Researcher: The target is an AAA+ ATPase domain-containing protein.

Target sequence: MNPVPQLEPLLKQLRLSGILDSLDARNRQAIEAKLAYTDFLALLVQDEIARRDQRQFAQRLRKAQVIGDKTLERFDYTHSPSVNHALIAELATCRFVTEHSSVLIAGPTGTGKSHLVQSLCHCALRAGHEVLFISHTKLLAQLQAARATDTFERKLRQLARIDVLAIDDFGLRPMRSPQDEDFHDLIDARYERTTSLLTSNLHFDEWGAAFPNKLMGAATLDRLRDGAYRIVLDGETRRKPRPMPESTSAARIPPATLQAAR

Starting nanobody, numbered sequentially: QVQLVESGGGLVQPGGSLRLSCAASGFIYRINSMGWYRQAPGKQRELVARFFRDLPTYYADSVKGRFTISGDNAKNTVYLQMNSLKPEDTAVYYCNALARTAGNPNGSYDYWGQGTQVTVSS

Predicted structure:
Amino acid sequence: MNPVPQLEPLLKQLRLSGILDSLDARNRQAIEAKLAYTDFLALLVQDEIARRDQRQFAQRLRKAQVIGDKTLERFDYTHSPSVNHALIAELATCRFVTEHSSVLIAGPTGTGKSHLVQSLCHCALRAGHEVLFISHTKLLAQLQAARATDTFERKLRQLARIDVLAIDDFGLRPMRSPQDEDFHDLIDARYERTTSLLTSNLHFDEWGAAFPNKLMGAATLDRLRDGAYRIVLDGETRRKPRPMPESTSAARIPPATLQAAR
Amino acid sequence: QVQLVESGGGLVQPGGSLRLSCAASGFIYRINSMGWYRQAPGKQRELVARFFRDLPTYYADSVKGRFTISGDNAKNTVYLQMNSLKPEDTAVYYCNALARTAGNPNGSYDYWGQGTQVTVSS
Repeated sequence: MNPVPQLEPLLKQLRLSGILDSLDARNRQAIEAKLAYTDFLALLVQDEIARRDQRQFAQRLRKAQVIGDKTLERFDYTHSPSVNHALIAELATCRFVTEHSSVLIAGPTGTGKSHLVQSLCHCALRAGHEVLFISHTKLLAQLQAARATDTFERKLRQLARIDVLAIDDFGLRPMRSPQDEDFHDLIDARYERTTSLLTSNLHFDEWGAAFPNKLMGAATLDRLRDGAYRIVLDGETRRKPRPMPESTSAARIPPATLQAAR
Repeated sequence: QVQLVESGGGLVQPGGSLRLSCAASGFIYRINSMGWYRQAPGKQRELVARFFRDLPTYYADSVKGRFTISGDNAKNTVYLQMNSLKPEDTAVYYCNALARTAGNPNGSYDYWGQGTQVTVSS
């Protein structure tokens, strides 16, 4: 007797769509490979687990507002030939998220900064972390709207708890008071607790120009720079004729593992 | 709870070969990537090779063409075949895995092995 027709309504009732979708293929595999019953069951359970993980990932991806094809495997290194591939591979592990370390990306237009930051967001999403990708201008607008509706503290807490906040185009427009205070409050709330990614057309030493209050800017940037990974995406304008790999800022070594290994 | 067990290190002459293995055990829901780091005395730990579930395999430039990483997903094991070994390959080699466990719903965490010594000396 083939029990598959009797199982379909039960699997739907239990919301086991991963098992339901793969059952015929796994059954054929089990017969052909003469799998033990428990091996067959394990494959089905693994399929259900994978389905649920994919659904949770899809939900996190929708909330993150990243573009779906801005993944690391699609990143075009020809626009930034001097990029440190070892550093990119280290960041792809997403260790920087559990370290609560910032990632700062600088470079001219067209070098792939927005693609790279979104690629790192995809890596974090696949690793199970909550992510939000947002432009600096939109982030400031949301904080200003929250002030106007007397919800600033709630909005600040919401943004502060996101595992990875990726802020695109930092300093495209200089901030005006009180935007710099709002931005500082957010960065301070996230400091040593969650991870921030920033992209900018400004060189790192020019980021202070984005702040109308220079003391506030220094305090904010000190928090962002502390223990941060720095990536410079240079275009062809650098005029390096030899195809020699170039080290950027040293990759941050995970502190807990390095301490144990010393 | 999660344990990485390395094996295969040792002493070898220049030009020789070694095969390192690293088996992950414990209550692992999913391994996202596994790889090898090395640390020579007085130097920073560096990434040698890493196998990713969703990305191309990475090799450091200094080992490309000589080292090959491979995996057995059914055994949660990664291997590093090291050929044409040079004295500068001398280091402690550490296995690392990025994994989610059933008891940790808030994302993936990395796990380290104890390290295995590789010495290339004539």

Modeller: All structures and outcomes here are computed predictions, not measurements.

Researcher: What do R100->S and N106->R do in the nanobody's CDR3?

Modeller: Computed binding goes up, making this the parent, the design that further mutations build on. S100 gives up the salt bridge to target D53, but R106 takes it over and hydrogen-bonds to target Q56. The pose shifts and binder S108 leaves target A127. Neither mutation can be credited alone.

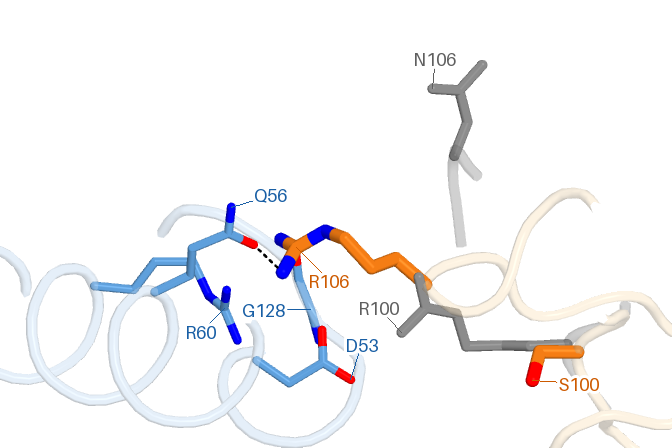
N106->R and R100->S near target D53, Q56, R60 and G128, with old side chains gray, new ones orange and target residues blue. These views use one predicted model apiece and draw its polar contacts as dashes; the text follows the consensus of the predictions, so the two can differ.

Researcher: What about S33->N in CDR1 with D110->S in CDR3?

Modeller: The pair falls far behind in the prediction, with no reliable pose. S33 only grazes target T93, whereas D110 forms a salt bridge with target R95. Removing that charge is the likelier cause.

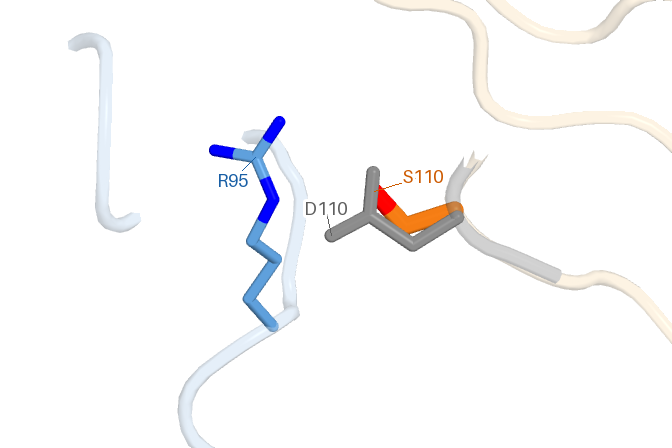
D110->S beside target R95.

Researcher: And Y29->L in CDR1 with R50->E in CDR2?

Modeller: The calculation strongly disfavors them and cannot place the binder confidently. In the parent, Y29 rests on target I49, and R50 on target T93 near R95. Glutamate might seem a better neighbor for that arginine, so these contacts don't explain the result.

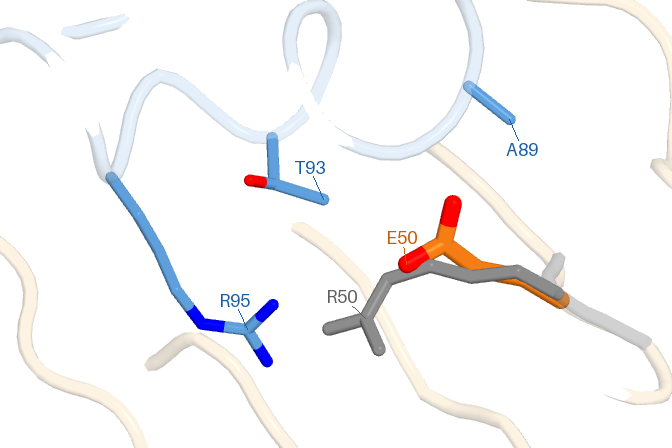
R50->E with target A89, T93 and R95.

Researcher: How do L98->D and R106->F fare in CDR3?

Modeller: Computed binding goes down, and the pose is different. Position 98 trades packing against target T93 for a salt bridge to R26. F106 lies against target A50, D53, Q54 and F57, but cannot keep arginine's salt bridge. The new contacts apparently don't repay the losses.

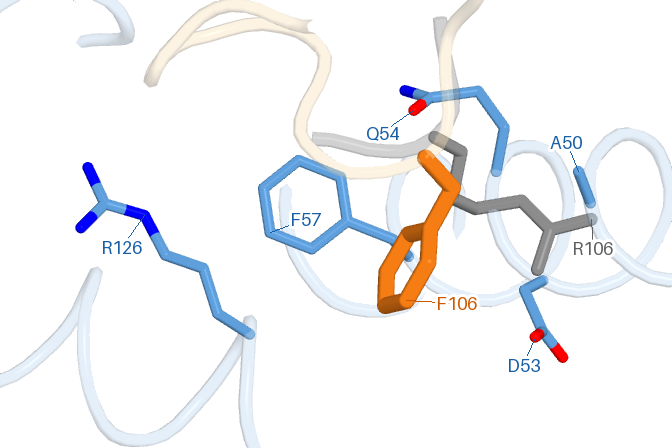
R106->F with target A50, D53, Q54, F57 and R126.

Researcher: Suppose we take Y29->H with L55->S in CDR2?

Modeller: That comes out far behind in the prediction. H29 exchanges packing on target I49 for a hydrogen bond to D53. Serine only brushes target L72 and E73, which leucine covers, and the pose shifts. Lost nonpolar contact at either position may be responsible.

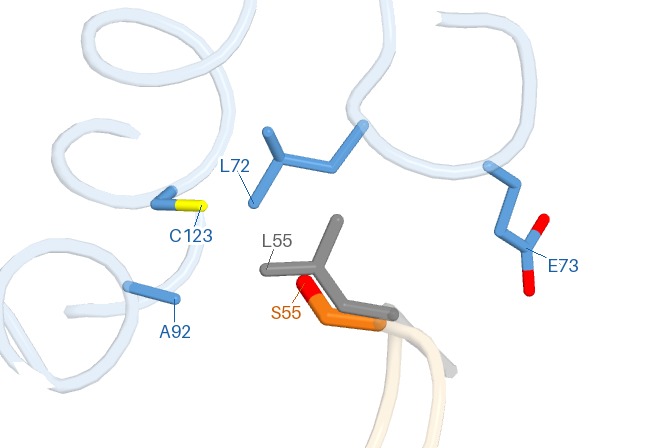
L55->S with target L72, E73, A92 and C123.

Researcher: What happens with S33->L, D54->R in CDR2, L98->D and D110->W?

Modeller: Computed binding drops sharply, and no dependable pose emerges. The parent's D54 sits against target R126, where arginine could be repelled. The mutations also remove L98's leucine from target T93 and D110's charge from target R95, so blame can't be assigned.

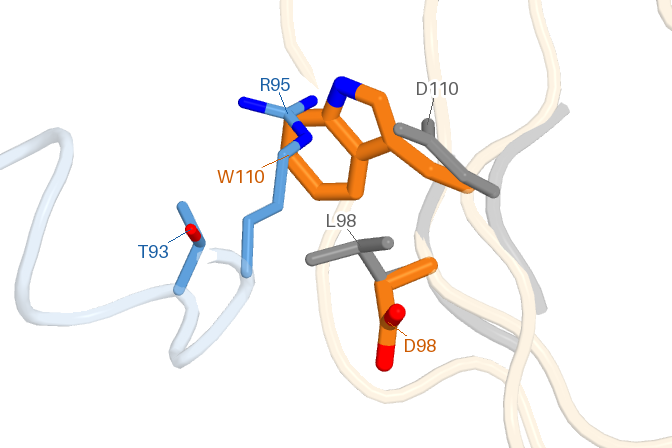
D110->W and L98->D near target T93 and R95.

Researcher: What about Y29->L paired with P56->N in CDR2?

Modeller: The calculation disfavors it. Leucine keeps tyrosine's contact with target I49 and reaches D53, while N56 lies closer to target E73 than proline does. Binder R106 loses its hydrogen bond to target Q56, but the contacts offer no clear explanation.

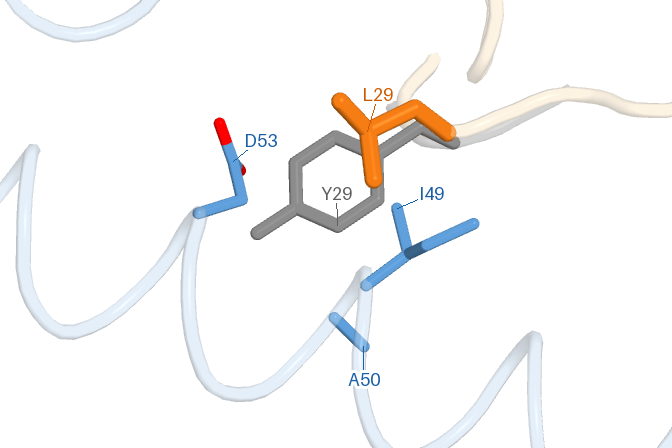
Y29->L with target I49, A50 and D53.

Researcher: And L55->Y with Y58->I, both in CDR2?

Modeller: They come out far behind, without a trustworthy predicted pose. L55 normally meets target L72 and E73, and Y58 lies along the target helix at H85, A86 and A89. Tyrosine may crowd the first site, or isoleucine may cover the second poorly.

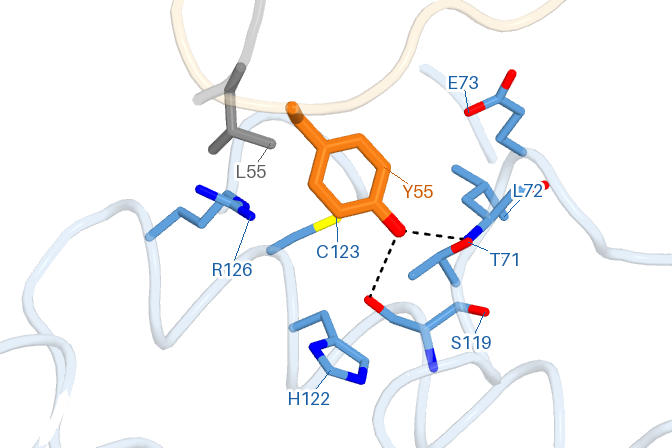
L55->Y among target T71, L72, E73, S119, H122, C123 and R126.

Researcher: How about R30->K in CDR1, with D54->E, L98->Y and R106->L?

Modeller: Computed binding goes down. K30 gains a hydrogen bond to target R126's backbone, E54 a salt bridge to its side chain, and Y98 hydrogen bonds to target C94 and H129. However, L106 only rests against target D53 and Q56, and losing arginine's polar bonds may outweigh those gains.

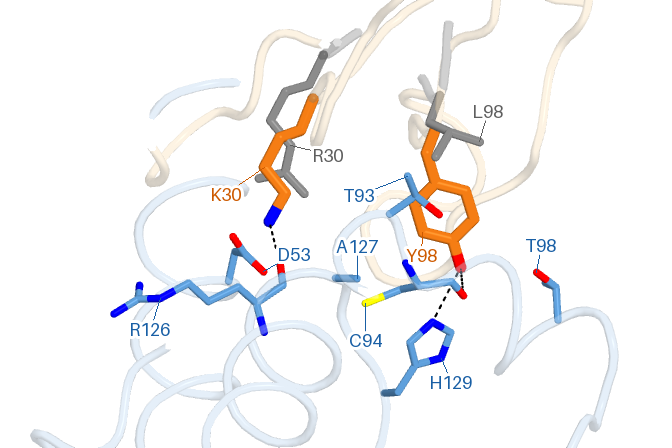
L98->Y and R30->K with target D53, T93, C94, T98, R126, A127 and H129.

Researcher: What does P56->N do alongside N96->W in CDR3?

Modeller: It is heavily disfavored by the calculation, leaving the pose uncertain. P56 hardly meets target E73, but N96 hydrogen-bonds to target R95. Since P56->N still allows a pose in the earlier trial, tryptophan's bulk is the stronger suspect.

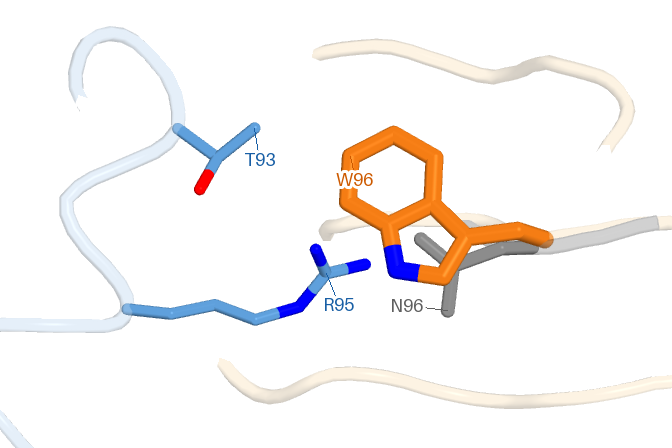
N96->W near target T93 and R95.

Researcher: What about S33->N with T101->D in CDR3?

Modeller: This comes out ahead in the prediction and becomes the parent. The longer asparagine sits against target T93 and hydrogen-bonds to its backbone, as the pose shifts. Position 101 has no stable contact before or after, so N33 is the plausible contributor, though it isn't isolated. This also points to D110->S as the earlier pair's problem.

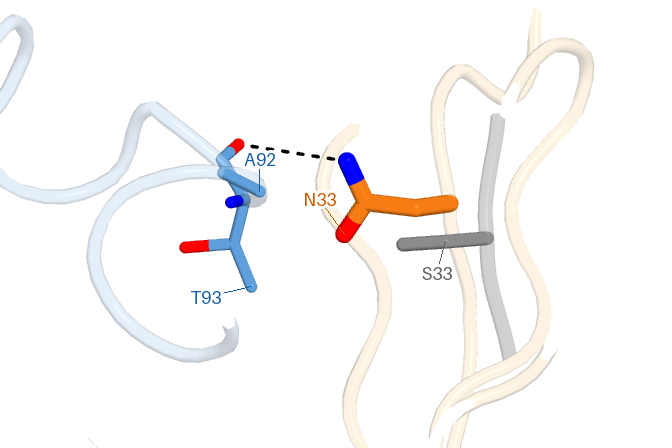
S33->N beside target A92 and T93.

Researcher: And N32->V in CDR1, with A99->I, S100->R and A102->L in CDR3?

Modeller: Computed binding rises, and these mutations carry forward. The restored R100 forms a salt bridge with target D53 and touches A127, despite nearby R60. V32 keeps asparagine's contact with target A127, I99 stays clear, and L102 grazes target I49.

In the shifted pose, binder G107 and S108 bond backbone to backbone with target G128 and A127, while binder N96 lets go of target R95. The gain may come from this rearrangement as a whole.

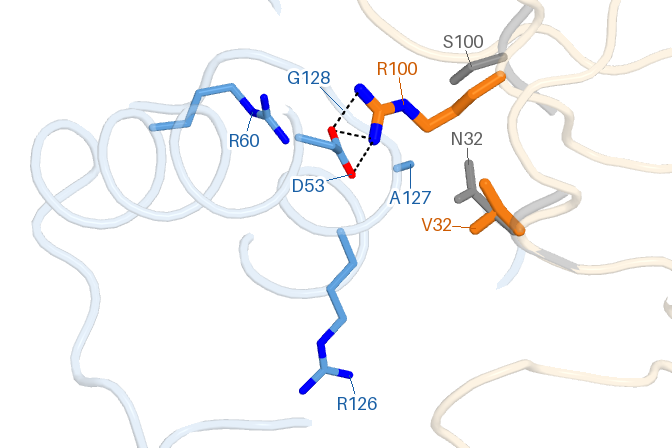
S100->R and N32->V with target D53, R60, R126, A127 and G128.

Researcher: How do R106->K and D110->Y compare with that parent?

Modeller: They fall far behind in the prediction. R106 now only skims target G128 and E130, and lysine makes no lasting contact. Y110 hydrogen-bonds to target T93 and R95's backbone but loses the salt bridge, which probably matters more. Binder G107's backbone bond also disappears.

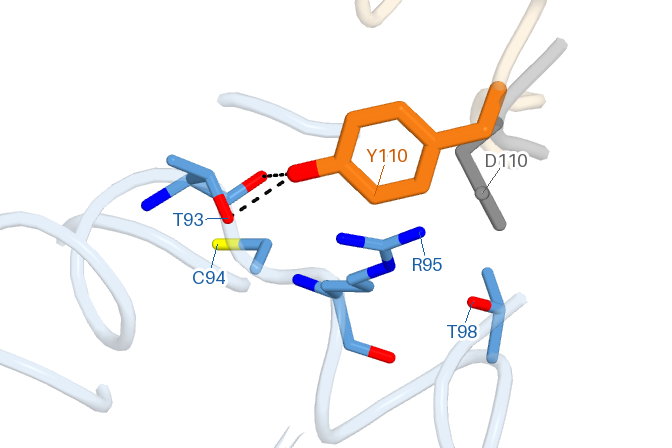
D110->Y with target T93, C94, R95 and T98.

Researcher: What about F52->Y in CDR2 with G107->T in CDR3?

Modeller: Computed binding goes down steeply, with no credible pose. The parent's F52 lies against target A92 and T93, where an added hydroxyl may not fit. Threonine could also disturb G107's backbone bond to target G128.

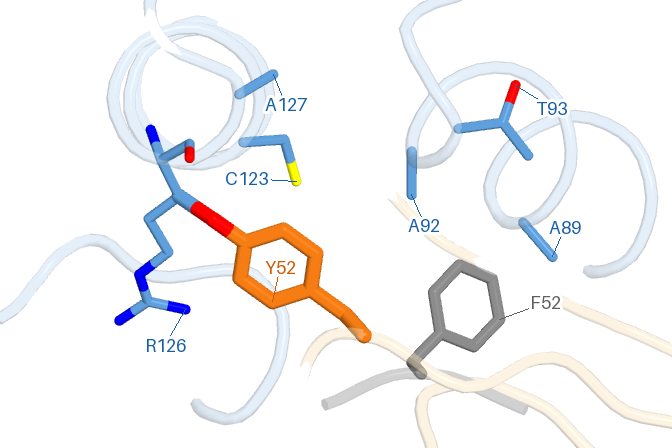
F52->Y among target A89, A92, T93, C123, R126 and A127.

Researcher: And G107->P with Y111->S in CDR3?

Modeller: The prediction is about level, so the parent stays. Proline lacks a backbone NH and loses the bond to target G128, but nestles against G128 and H129, perhaps compensating. Position 111 makes no persistent contact either way. Glycine therefore seems dispensable at 107.

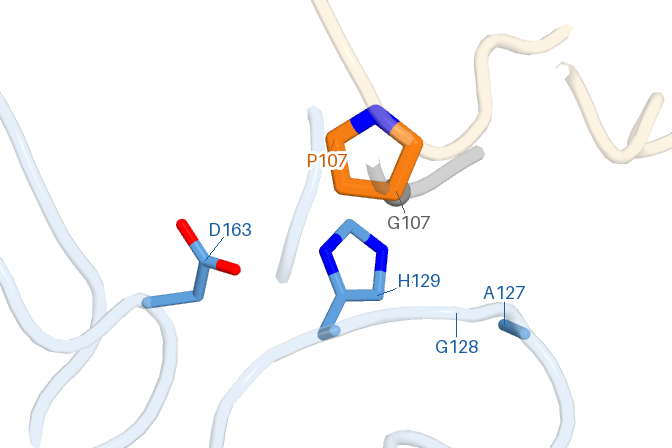
G107->P with target A127, G128, H129 and D163.

Researcher: What do R106->K and S108->Q do in CDR3?

Modeller: The calculation disfavors them. K106, like the arginine, only skims the target loop. Q108 abandons serine's hydrogen bonds to target A127 for contacts with C94 and T98. The pose shifts and binder Y29 leaves target I49 and D53, so the cost may extend beyond CDR3.

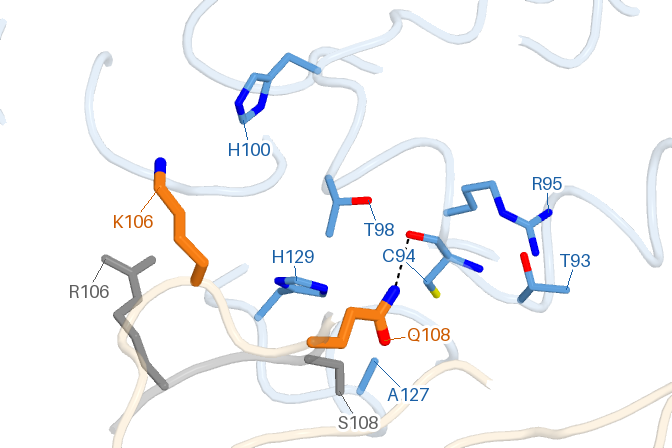
S108->Q and R106->K with target T93, C94, R95, T98, H100, A127 and H129.

Researcher: Which design is best overall?

Modeller: The current parent, which is far ahead of the start in the prediction and has a confidently modelled interface. It carries N32->V, S33->N, A99->I, T101->D, A102->L and N106->R, with R100 restored.

Final sequence: QVQLVESGGGLVQPGGSLRLSCAASGFIYRIVNMGWYRQAPGKQRELVARFFRDLPTYYADSVKGRFTISGDNAKNTVYLQMNSLKPEDTAVYYCNALIRDLGNPRGSYDYWGQGTQVTVSS

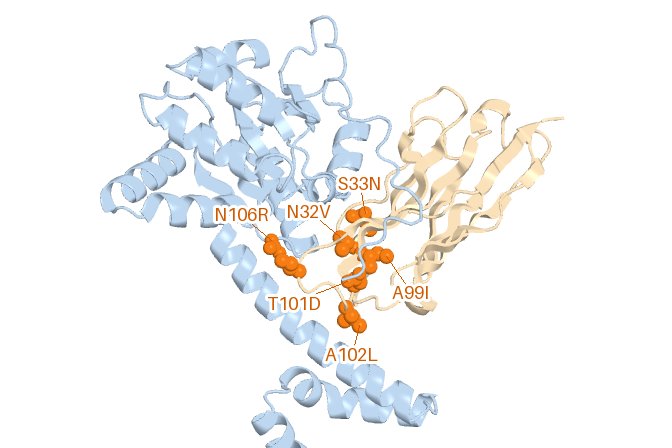
The final complex, with the target pale blue, the binder pale orange and side chains that differ from the start as orange spheres.

Researcher: What does this target want from a binder?

Modeller: The predictions favor complementary charges: arginine reaching target D53, as binder R30 and R100 do, and aspartate at 110 facing target R95. They also favor backbone-directed hydrogen bonds, from binder N33 to target T93 and from the small S108 to target A127.

Around these, they favor keeping binder Y29 on target I49, F52 on A92 and T93, L55 on L72 and E73, and Y58 on A86 and A89. Framework Y37 adds a hydrogen bond to target E90.

Every design replacing binder D110, Y29 or L55 falls behind in the calculation, as do those with tryptophan at 96 or without an arginine bridging to D53. Because mutations come in groups, these warnings are inferences, but the predictions consistently disfavor trading those salt bridges for extra contacts.